# Side-chain swaps in a minibinder against an OmpR/PhoB-type domain protein

The binder covers a largely helical surface of the target, an OmpR/PhoB-type domain-containing protein from Actinomycetes. Leucine, alanine, valine and isoleucine side chains form a nonpolar patch there, bordered by loops and by polar and charged residues.

Target sequence: MRTSDHPNLADELTAPKPRKIIALLVMQANHIVPTTAMARELWGDNPPASVQTTLQTYVLQARRLLGRALGLSPADVARRILVTKFGGYQLNLSQRSVDVNEFARLAAEGQQAFIEGEDERAVRLLTEALDLWSGPPLVDIQAGPLLSAEIRRLEENRLTVQMQVVDAKLRLALHDQLPGELAGLAAQYPRNENLHAQYMLALYRCGRCPDALDVFRRLRERLVDELGLEPSLKIQALHRAMLAADPALDHGAVPTEGNLLLDRFAPTAPGREPWVTRRAS

Starting minibinder, 90 residues: SMSLKEQGRYYAERGRFFKQAQILAQRVLSKEKPTKSDVDEMVDGAIEFVRIAGSDDQEEYIERIEKAREEGSQFGAFRAFLAWVIRQNQ

Backbone model:
């Protein structure tokens, strides 16, 4: 009995471009692959006259190939698996390739260095731990109920390590390197007050106090508009110190206690809120 | 919720799925016209990995990967393996 082939399926299974697209996107799974890079891999220096339209057609065929294998419609594949992003396409494998054991080991060693004030070692170890992460945050992955809490814990650990790296760099007077990175982190975590405090301090130490004050204003607007909450008393104290040009904000004035920047600010008696700096023993 | 050690073991095991998918994707990219030996190597490697990983749905996917051998399709075997990887993270 002859097997009946679907002409469109047979053509798609043998078509070299959609197959190459899937394999290329797997090589860079969970990362955006720019349209220009895809075109270079598919056609080298000889692209078709209508590169974008031709590429969109091949991506549609790639989505059909994946959808048939997954039992998903092409629309579901486009929404969850092979996703259009600004400037390119991304294949989501639903789980990031994170070596959690090695991350935990490096993070623990780096966190110990951070607590002990060994800032150069802390930056090295914690950055190495972060380098084990690739692609978008795990929260973008469709996880079952059993994994959702664990994924949130892993992302919180990653964020803590990121904040410790930034704080160690601030202790090392590396603030000139930080504003671009912190702008990205603040955009990624738009309501995280500790990241915004670090961003404010980095800008302030770079001589960009008006920019630092603008970071606070935008954070306050967001918290009020989205949550109906004022910023914490700690970040308000940091803001007032910047307005007052408080020398506690200068490099070397804040003690290297093993805490994040914002934890070193505490509210004081009513009517006046001077900076309070706590020292580790 | 799972302990940090249990989380570490869980994701380390799943990280191997990701890396294996990339290994197999590289084989797809390396040749435009795979030989029968290339198909057999893709199929055997994919099936061995699925069996070692030991999922509840492994027999379904092993059958799909083996069907790609019958069809002479290296890409078909890769696609079935990739579908298995994606499903393990649902």
């Amino acid at each position: 009995m002859r097997t009946s082939d679907h002409p469109n399926l047979a053509d798609e299974l043998t078509a070299p471009k959609p197959r190459k697209i899937i394999a290329l996107l797997v090589m860079q799974a969970n990362h955006i692959v720019p349209t220009t890079a895809m075109a270079r891999e598919l056609w080298g220096d000889n692209p078709p006259a209508s590169v974008q339209t031709t590429l969109q057609t091949y991506v549609l065929q790639a989505r059909r190939l994946l959808g048939r294998a997954l039992g998903l419609s092409p629309a579901d594949v486009a929404r969850r698996i092979l996703v259009t992003k600004f400037g390119g396409y991304q294949l989501n494998l639903s789980q990031r390739s994170v070596d959690v054991n090695e991350f935990a080991r490096l993070a623990a060693e780096g966190q110990q260095a951070f607590i002990e004030g060994e800032d150069e070692r802390a930056v090295r170890l914690l950055t190495e731990a972060l380098d084990l992460w690739s692609g978008p945050p795990l929260v973008d992955i469709q996880a079952g109920p059993l994994l959702s809490a664990e994924i949130r814990r892993l992302e919180e650990n990653r964020l803590t390590v990121q904040m410790q790296v930034v704080d160690a760099k601030l202790r090392l007077a590396l603030h000139d390197q930080l504003p671009g990175e912190l702008a990205g982190l603040a955009a990624q975590y738009p309501r995280n007050e500790n990241l915004h405090a670090q961003y404010m301090l980095a800008l302030y130490r770079c001589g960009r106090c008006p920019d630092a004050l603008d970071v606070f204003r935008r954070l306050r607007e967001r918290l009020v508009d989205e949550l109906g909450l004022e910023p914490s008393l700690k970040i308000q104290a940091l803001h007032r110190a910047m307005l007052a040009a408080d020398p506690a904000l200068d490099h070397g004035a804040v003690p290297t206690e093993g805490n994040l920047l914002l934890d070193r600010f505490a509210p004081t008696a009513p009517g006046r809120e001077p900076w309070v700096t706590r020292r580790a023993s | 919720s799972m302990s940090l050690k249990e989380q570490g073991r869980y994701y380390a095991e799943r990280g191997r799925f990701f890396k294996q998918a990339q290994i197999l994707a590289q084989r797809v990219l390396s040749k435009e016209k795979p030989t029968k030996s290339d198909v057999d190597e893709m199929v055997d490697g994919a099936i061995e990995f699925v069996r070692i990983a030991g999922s509840d749905d492994q027999e379904e996917y092993i059958e799909r990967i083996e069907k790609a051998r019958e069809e002479g399709s290296q890409f078909g075997a890769f696609r079935a393996f990739l579908a298995w990887v994606i499903r393990q993270n649902q």

All structures and binding outcomes described here are computed predictions, not measurements. Each design makes one swap in the binder and is compared with the incumbent, the best design up to that point.

## 1. I86E

I86E, in binder helix 4, scores far below the starting design. The isoleucine lies against target L70, I81 and L93, whereas the glutamate variant cannot be placed on the target with confidence. A carboxylate among these hydrocarbon side chains would probably give up its water without finding a compensating partner. I86 stays.

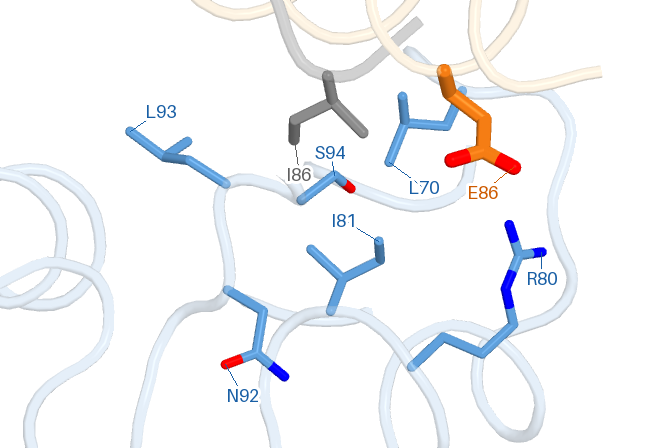
The I86E variant is laid onto the earlier pose, with the old side chain in gray, the new one in orange and target residues, including L70, I81 and L93, in blue. Only one of the repeated predictions is pictured each time, with dashes for its possible hydrogen bonds; a bond that most other predictions lack is treated as absent in the text.

## 2. F78W

With F78W, also in helix 4, predicted affinity is much lower. F78 rests on target A23 and V26, and with tryptophan no reliable binding mode emerges. Both side chains are aromatic, so the likely problem is fit: the larger indole may not be accommodated against the target helix. The swap is dropped.

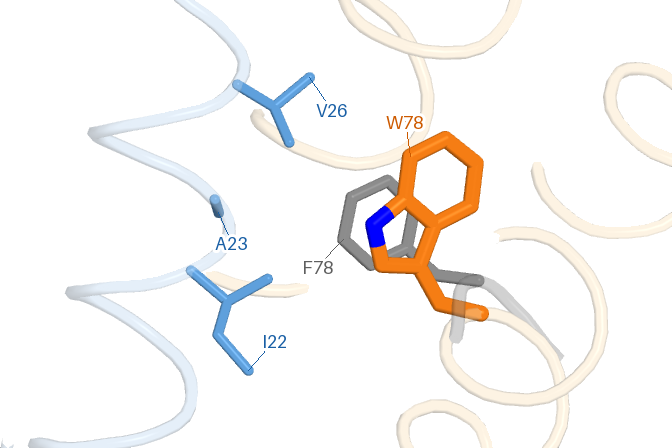
F78W is overlaid on the earlier pose beside target I22, A23 and V26.

## 3. E32Y

The loop swap E32Y underperforms the incumbent in silico. The glutamate only grazes target R19, and the tyrosine makes similarly faint contact with target A15. The binder moves, however: its Q22 loses a hydrogen bond to the target V26 backbone, and its R79 loses both packing and a hydrogen bond at target L65. A negative charge near R19 may help orient the binder, though so faint a contact is thin evidence. E32 is retained.

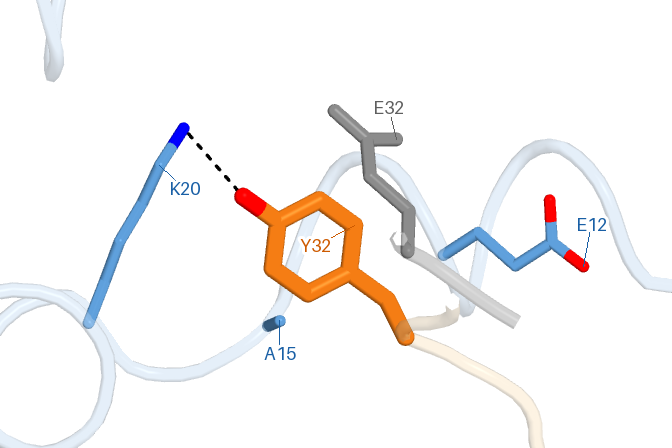
E32Y is shown with target E12, A15 and K20.

## 4. F75D

By the model, F75D in helix 4 makes the design far less likely to bind. The phenyl ring sits against target R19, I22 and L65, while the aspartate variant has no dependable position on the target. Aspartate could in principle pair with the arginine, but that apparently cannot replace a broad nonpolar contact. F75 remains.

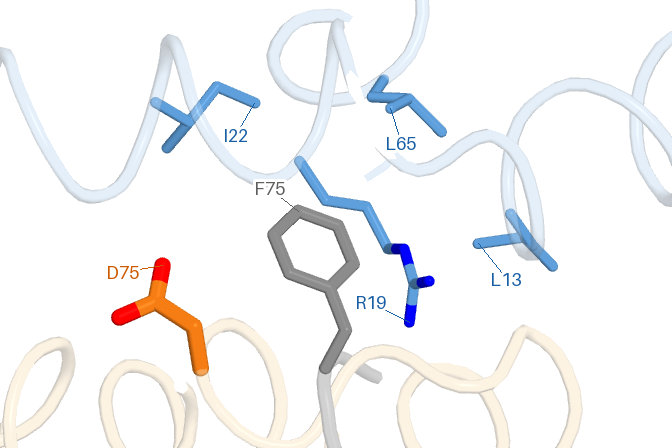
F75D is superimposed on the earlier pose among target L13, R19, I22 and L65.

## 5. M2S

M2S, in the binder's N-terminal loop, is computed to be strongly unfavorable. Methionine merely brushes target L147 and E150, yet with the small, polar serine the binder's placement becomes uncertain. These contacts do not explain so large a loss. The incumbent keeps M2.

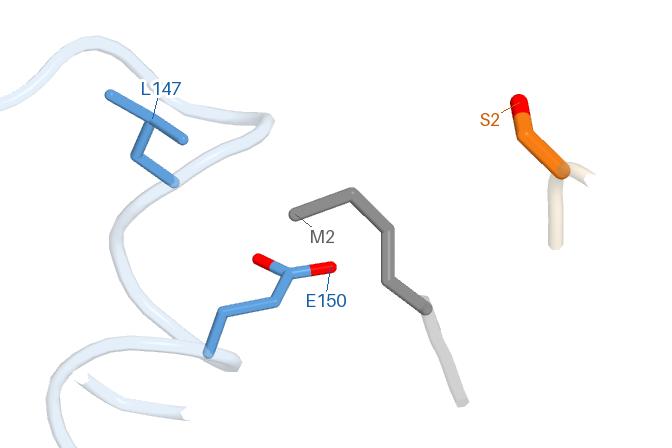
M2S is laid onto the earlier pose near target L147 and E150.

## 6. A21Y

The helix 1 swap A21Y scores far below the incumbent. Alanine is just within reach of target V26, and the tyrosine variant yields no trustworthy complex. A light contact need not mean spare room: a phenol ring in place of a methyl group may hold helix 1 away from the target or disturb the binder's own packing. The starting design remains the incumbent.

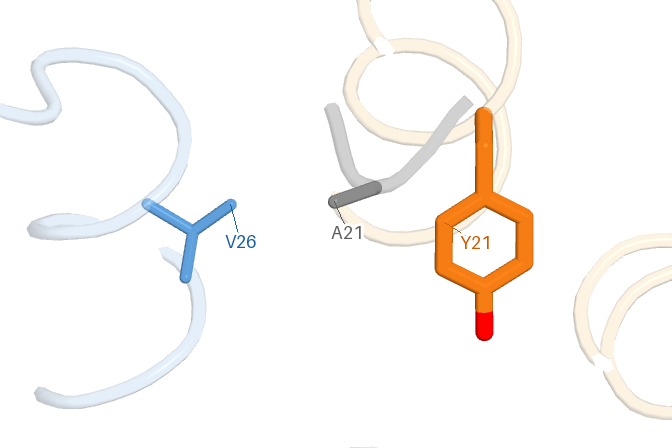
A21Y is overlaid on the earlier pose next to target V26.

## 7. F18I

Predicted affinity is higher with F18I, in helix 1. Phenylalanine contacts target A29 and L93, both in loops; isoleucine keeps only L93, and the binder settles into a different position. The smaller, branched side chain may preserve the useful hydrophobic contact while letting the helix seat more comfortably. This design becomes the incumbent, and F18I is carried forward.

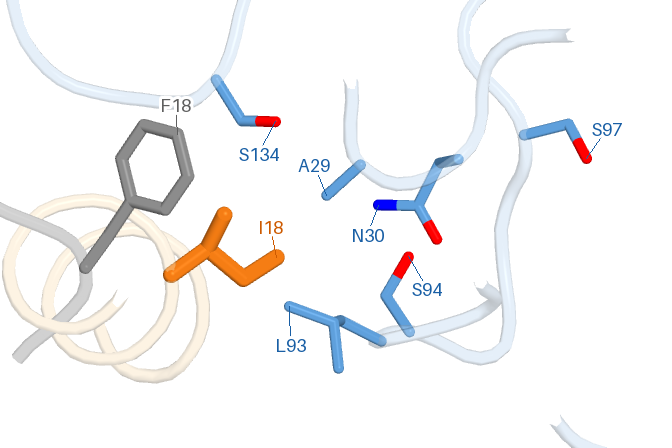
F18I is shown with nearby target residues, including A29, N30, L93 and S94.

## 8. K19Q

K19Q, at the next position in helix 1, scores about level with the incumbent. Lysine has no persistent partner on the target, and glutamine, in a shifted pose, only skims target P136. Exchanging one long polar side chain for another at the rim seems to matter little, even though a charge is removed. The swap is not adopted.

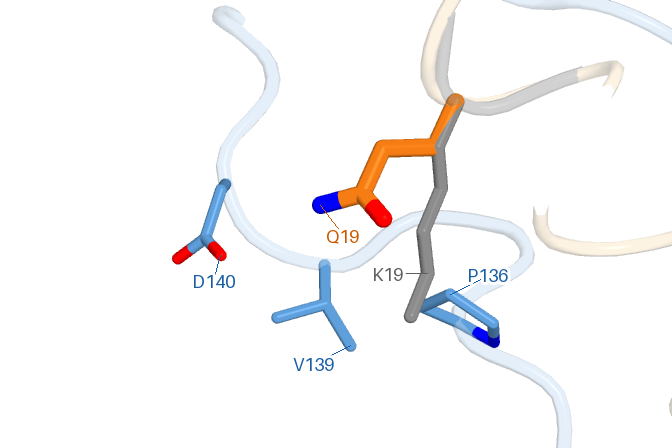
K19Q is shown near target P136, V139 and D140, with the old binder laid onto the new pose.

## 9. R79L

R79L, in helix 4, outperforms the incumbent in silico. Arginine lies across target L65 and A69 and donates a hydrogen bond to the L65 backbone. Leucine gives up that bond but still contacts both residues. As the binder readjusts, its N89 gains a backbone-to-backbone hydrogen bond with target Q95, and its F75 loses contact with target L65.

Leucine plausibly suits this nonpolar spot because it covers it without partly burying a charge, although the new bond elsewhere may also contribute. The incumbent is now F18I+R79L.

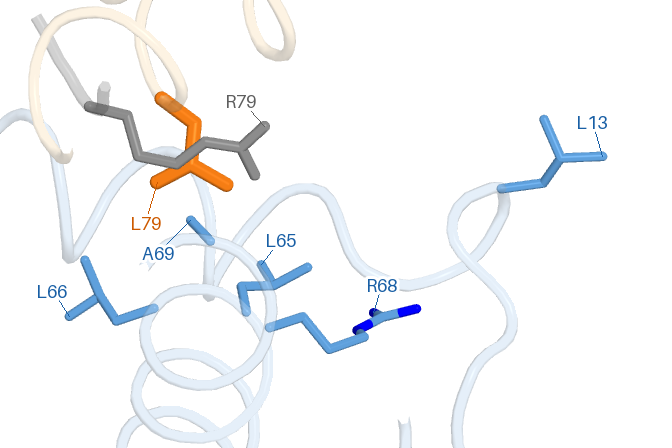
R79L is shown among target L13, L65, L66, R68 and A69.

## 10. N89S

N89S, at the end of helix 4, leaves predicted affinity essentially unchanged. Asparagine hydrogen-bonds to the target L93 backbone, touches target L93 and S94, and pairs its own backbone with that of target Q95. In the shifted complex, serine loses the packing against L93 but keeps the hydrogen bond to it, the S94 contact and a bond from its backbone to Q95. Either small polar residue appears able to do this job. N89 stays.

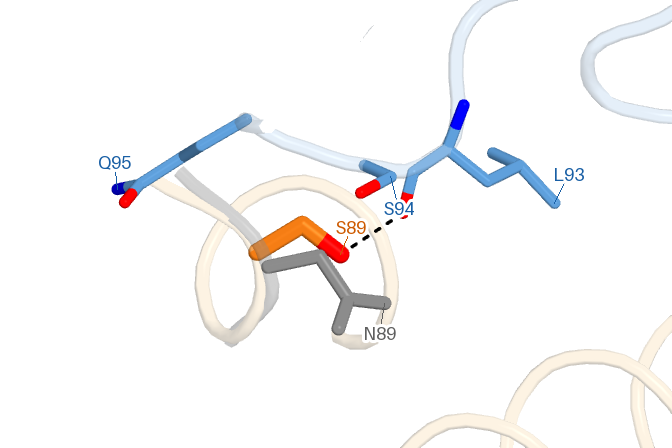
N89S is shown beside target L93, S94 and Q95, with the old binder overlaid on the new pose.

## 11. Q90Y

The C-terminal swap Q90Y is computed to be roughly neutral. Glutamine hydrogen-bonds to target R80, whereas tyrosine leans against target R80 and I81. The binder moves, and its N89 loses the backbone bond with target Q95. Added packing may approximately offset the lost polar contacts. The incumbent keeps Q90.

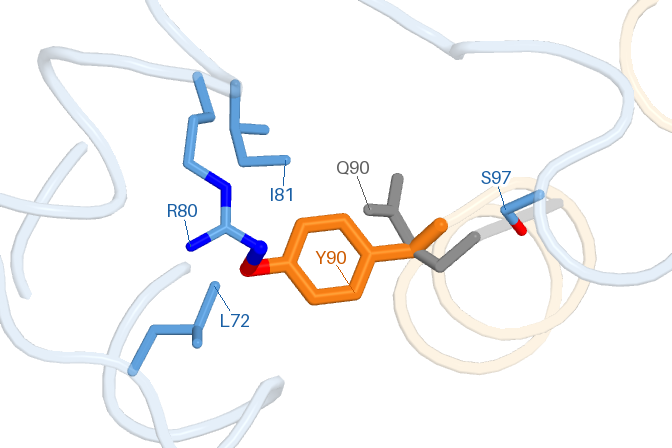
Q90Y is shown with target L72, R80, I81 and S97, the old binder superimposed on the new pose.

## 12. F78N

F78N, in helix 4, underperforms by a wide margin in silico. In the incumbent the ring contacts target V26; asparagine makes no lasting contact with the target. In the altered pose, binder L29 loses target L24 and binder F75 loses target I22, although binder V28 picks up target R19. Together with F78W, this suggests that the position needs a nonpolar group close to phenylalanine in size and shape. F78 is retained.

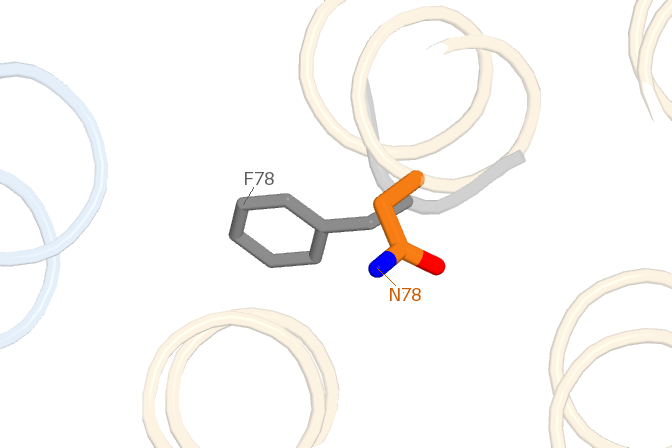
F78N is shown with the old binder laid onto the new pose and no target residue near enough to draw.

## 13. A25Q

The design carrying A25Q, in helix 1, is much less likely to bind, by the model. Alanine fits against target A23 and V26, while glutamine contacts target A23 and M27. The binder is displaced, so that its V28 leaves target A23 and its L29 leaves target K20 and A23. The longer polar side chain probably acts as a wedge where the helices approach closely, undoing the packing one turn along. A25 stays.

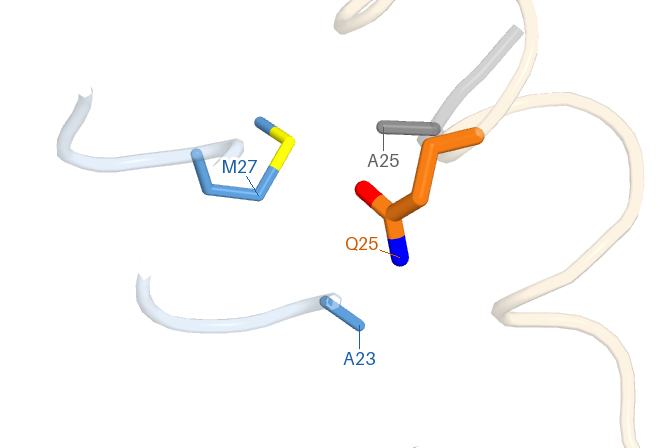
A25Q is shown against target A23 and M27, with the old binder overlaid on the new pose.

## 14. W84Y

With W84Y, in helix 4, the design performs much like the incumbent in silico. Neither aromatic side chain engages the target consistently, which probably explains the tolerance. The pose changes and the backbone bond between binder N89 and target Q95 disappears, as it does with Q90Y, suggesting that this bond is dispensable. The swap is not carried forward.

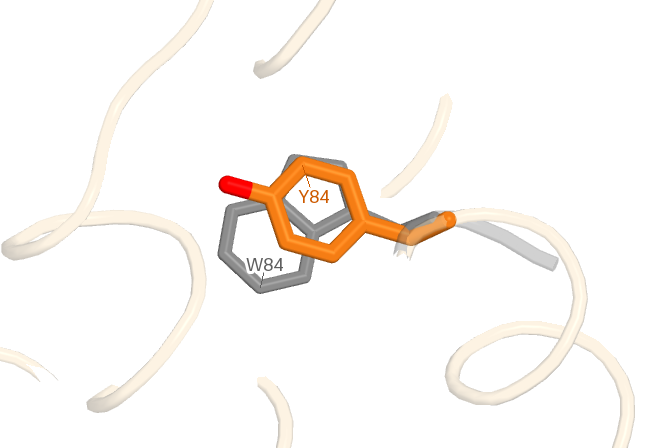
W84Y is shown with the old binder superimposed on the new pose and no target residue within drawing distance.

## 15. L82F

L82F, in helix 4, scores below the incumbent. Leucine contacts target V26 and L93. Phenylalanine keeps both and also reaches target L66 and L91, while the repositioned binder gains a hydrogen bond from its Q90 backbone to target Q95. The added contacts do not account for a poorer result; the rigid ring may crowd a space that leucine already fills well. L82 remains.

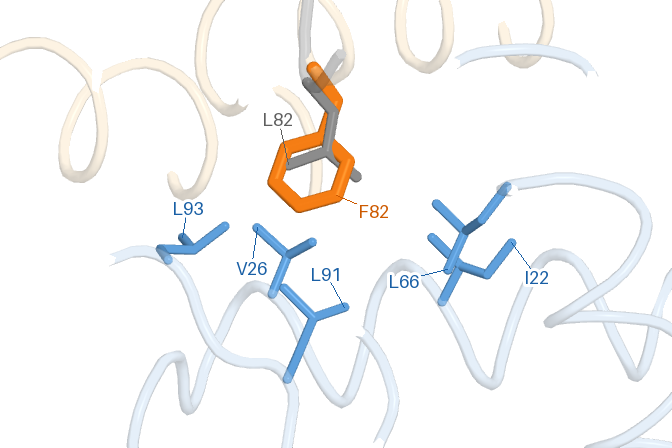
L82F is shown among target I22, V26, L66, L91 and L93.

## The best design and what the target favors

The best design in the series is F18I+R79L. It scores far above the starting design, and its interface is predicted with confidence.

Final sequence: SMSLKEQGRYYAERGRFIKQAQILAQRVLSKEKPTKSDVDEMVDGAIEFVRIAGSDDQEEYIERIEKAREEGSQFGAFLAFLAWVIRQNQ

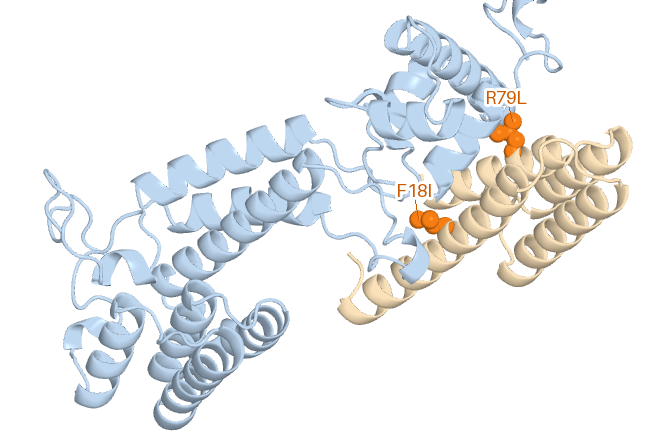
The whole final complex is shown with the target in pale blue, the binder in pale orange and the side chains changed by F18I+R79L as orange spheres.

The predictions favor closely fitted nonpolar side chains on binder helices 1 and 4. On helix 4, F75 meets target R19 and I22, F78 meets target V26, and I86 meets target L70, I81 and L93. Leucine is preferred to arginine at binder position 79, against target L65 and A69, and to phenylalanine at 82, against target V26 and L93. On helix 1, the model prefers isoleucine to phenylalanine at 18 and favors keeping small alanines at 21 and 25.

Hydrogen bonds to the target backbone accompany this packing. Binder N89 supplies one to target L93, and serine serves about as well. Binder Q22 bonds to target V26 and M27, and binder R64 to target A69, although no swap tests either position. Binder positions 19, 84 and 90 tolerate the alternatives tried, whereas M2 and E32 are better kept despite their faint contacts.

The predictions argue against acidic residues at binder positions 75 and 86, a larger ring or a small polar group at 78, and added bulk at 21, 25 or 82. On this surface, predicted affinity appears to depend more on how well a side chain fits than on how much of the target it touches.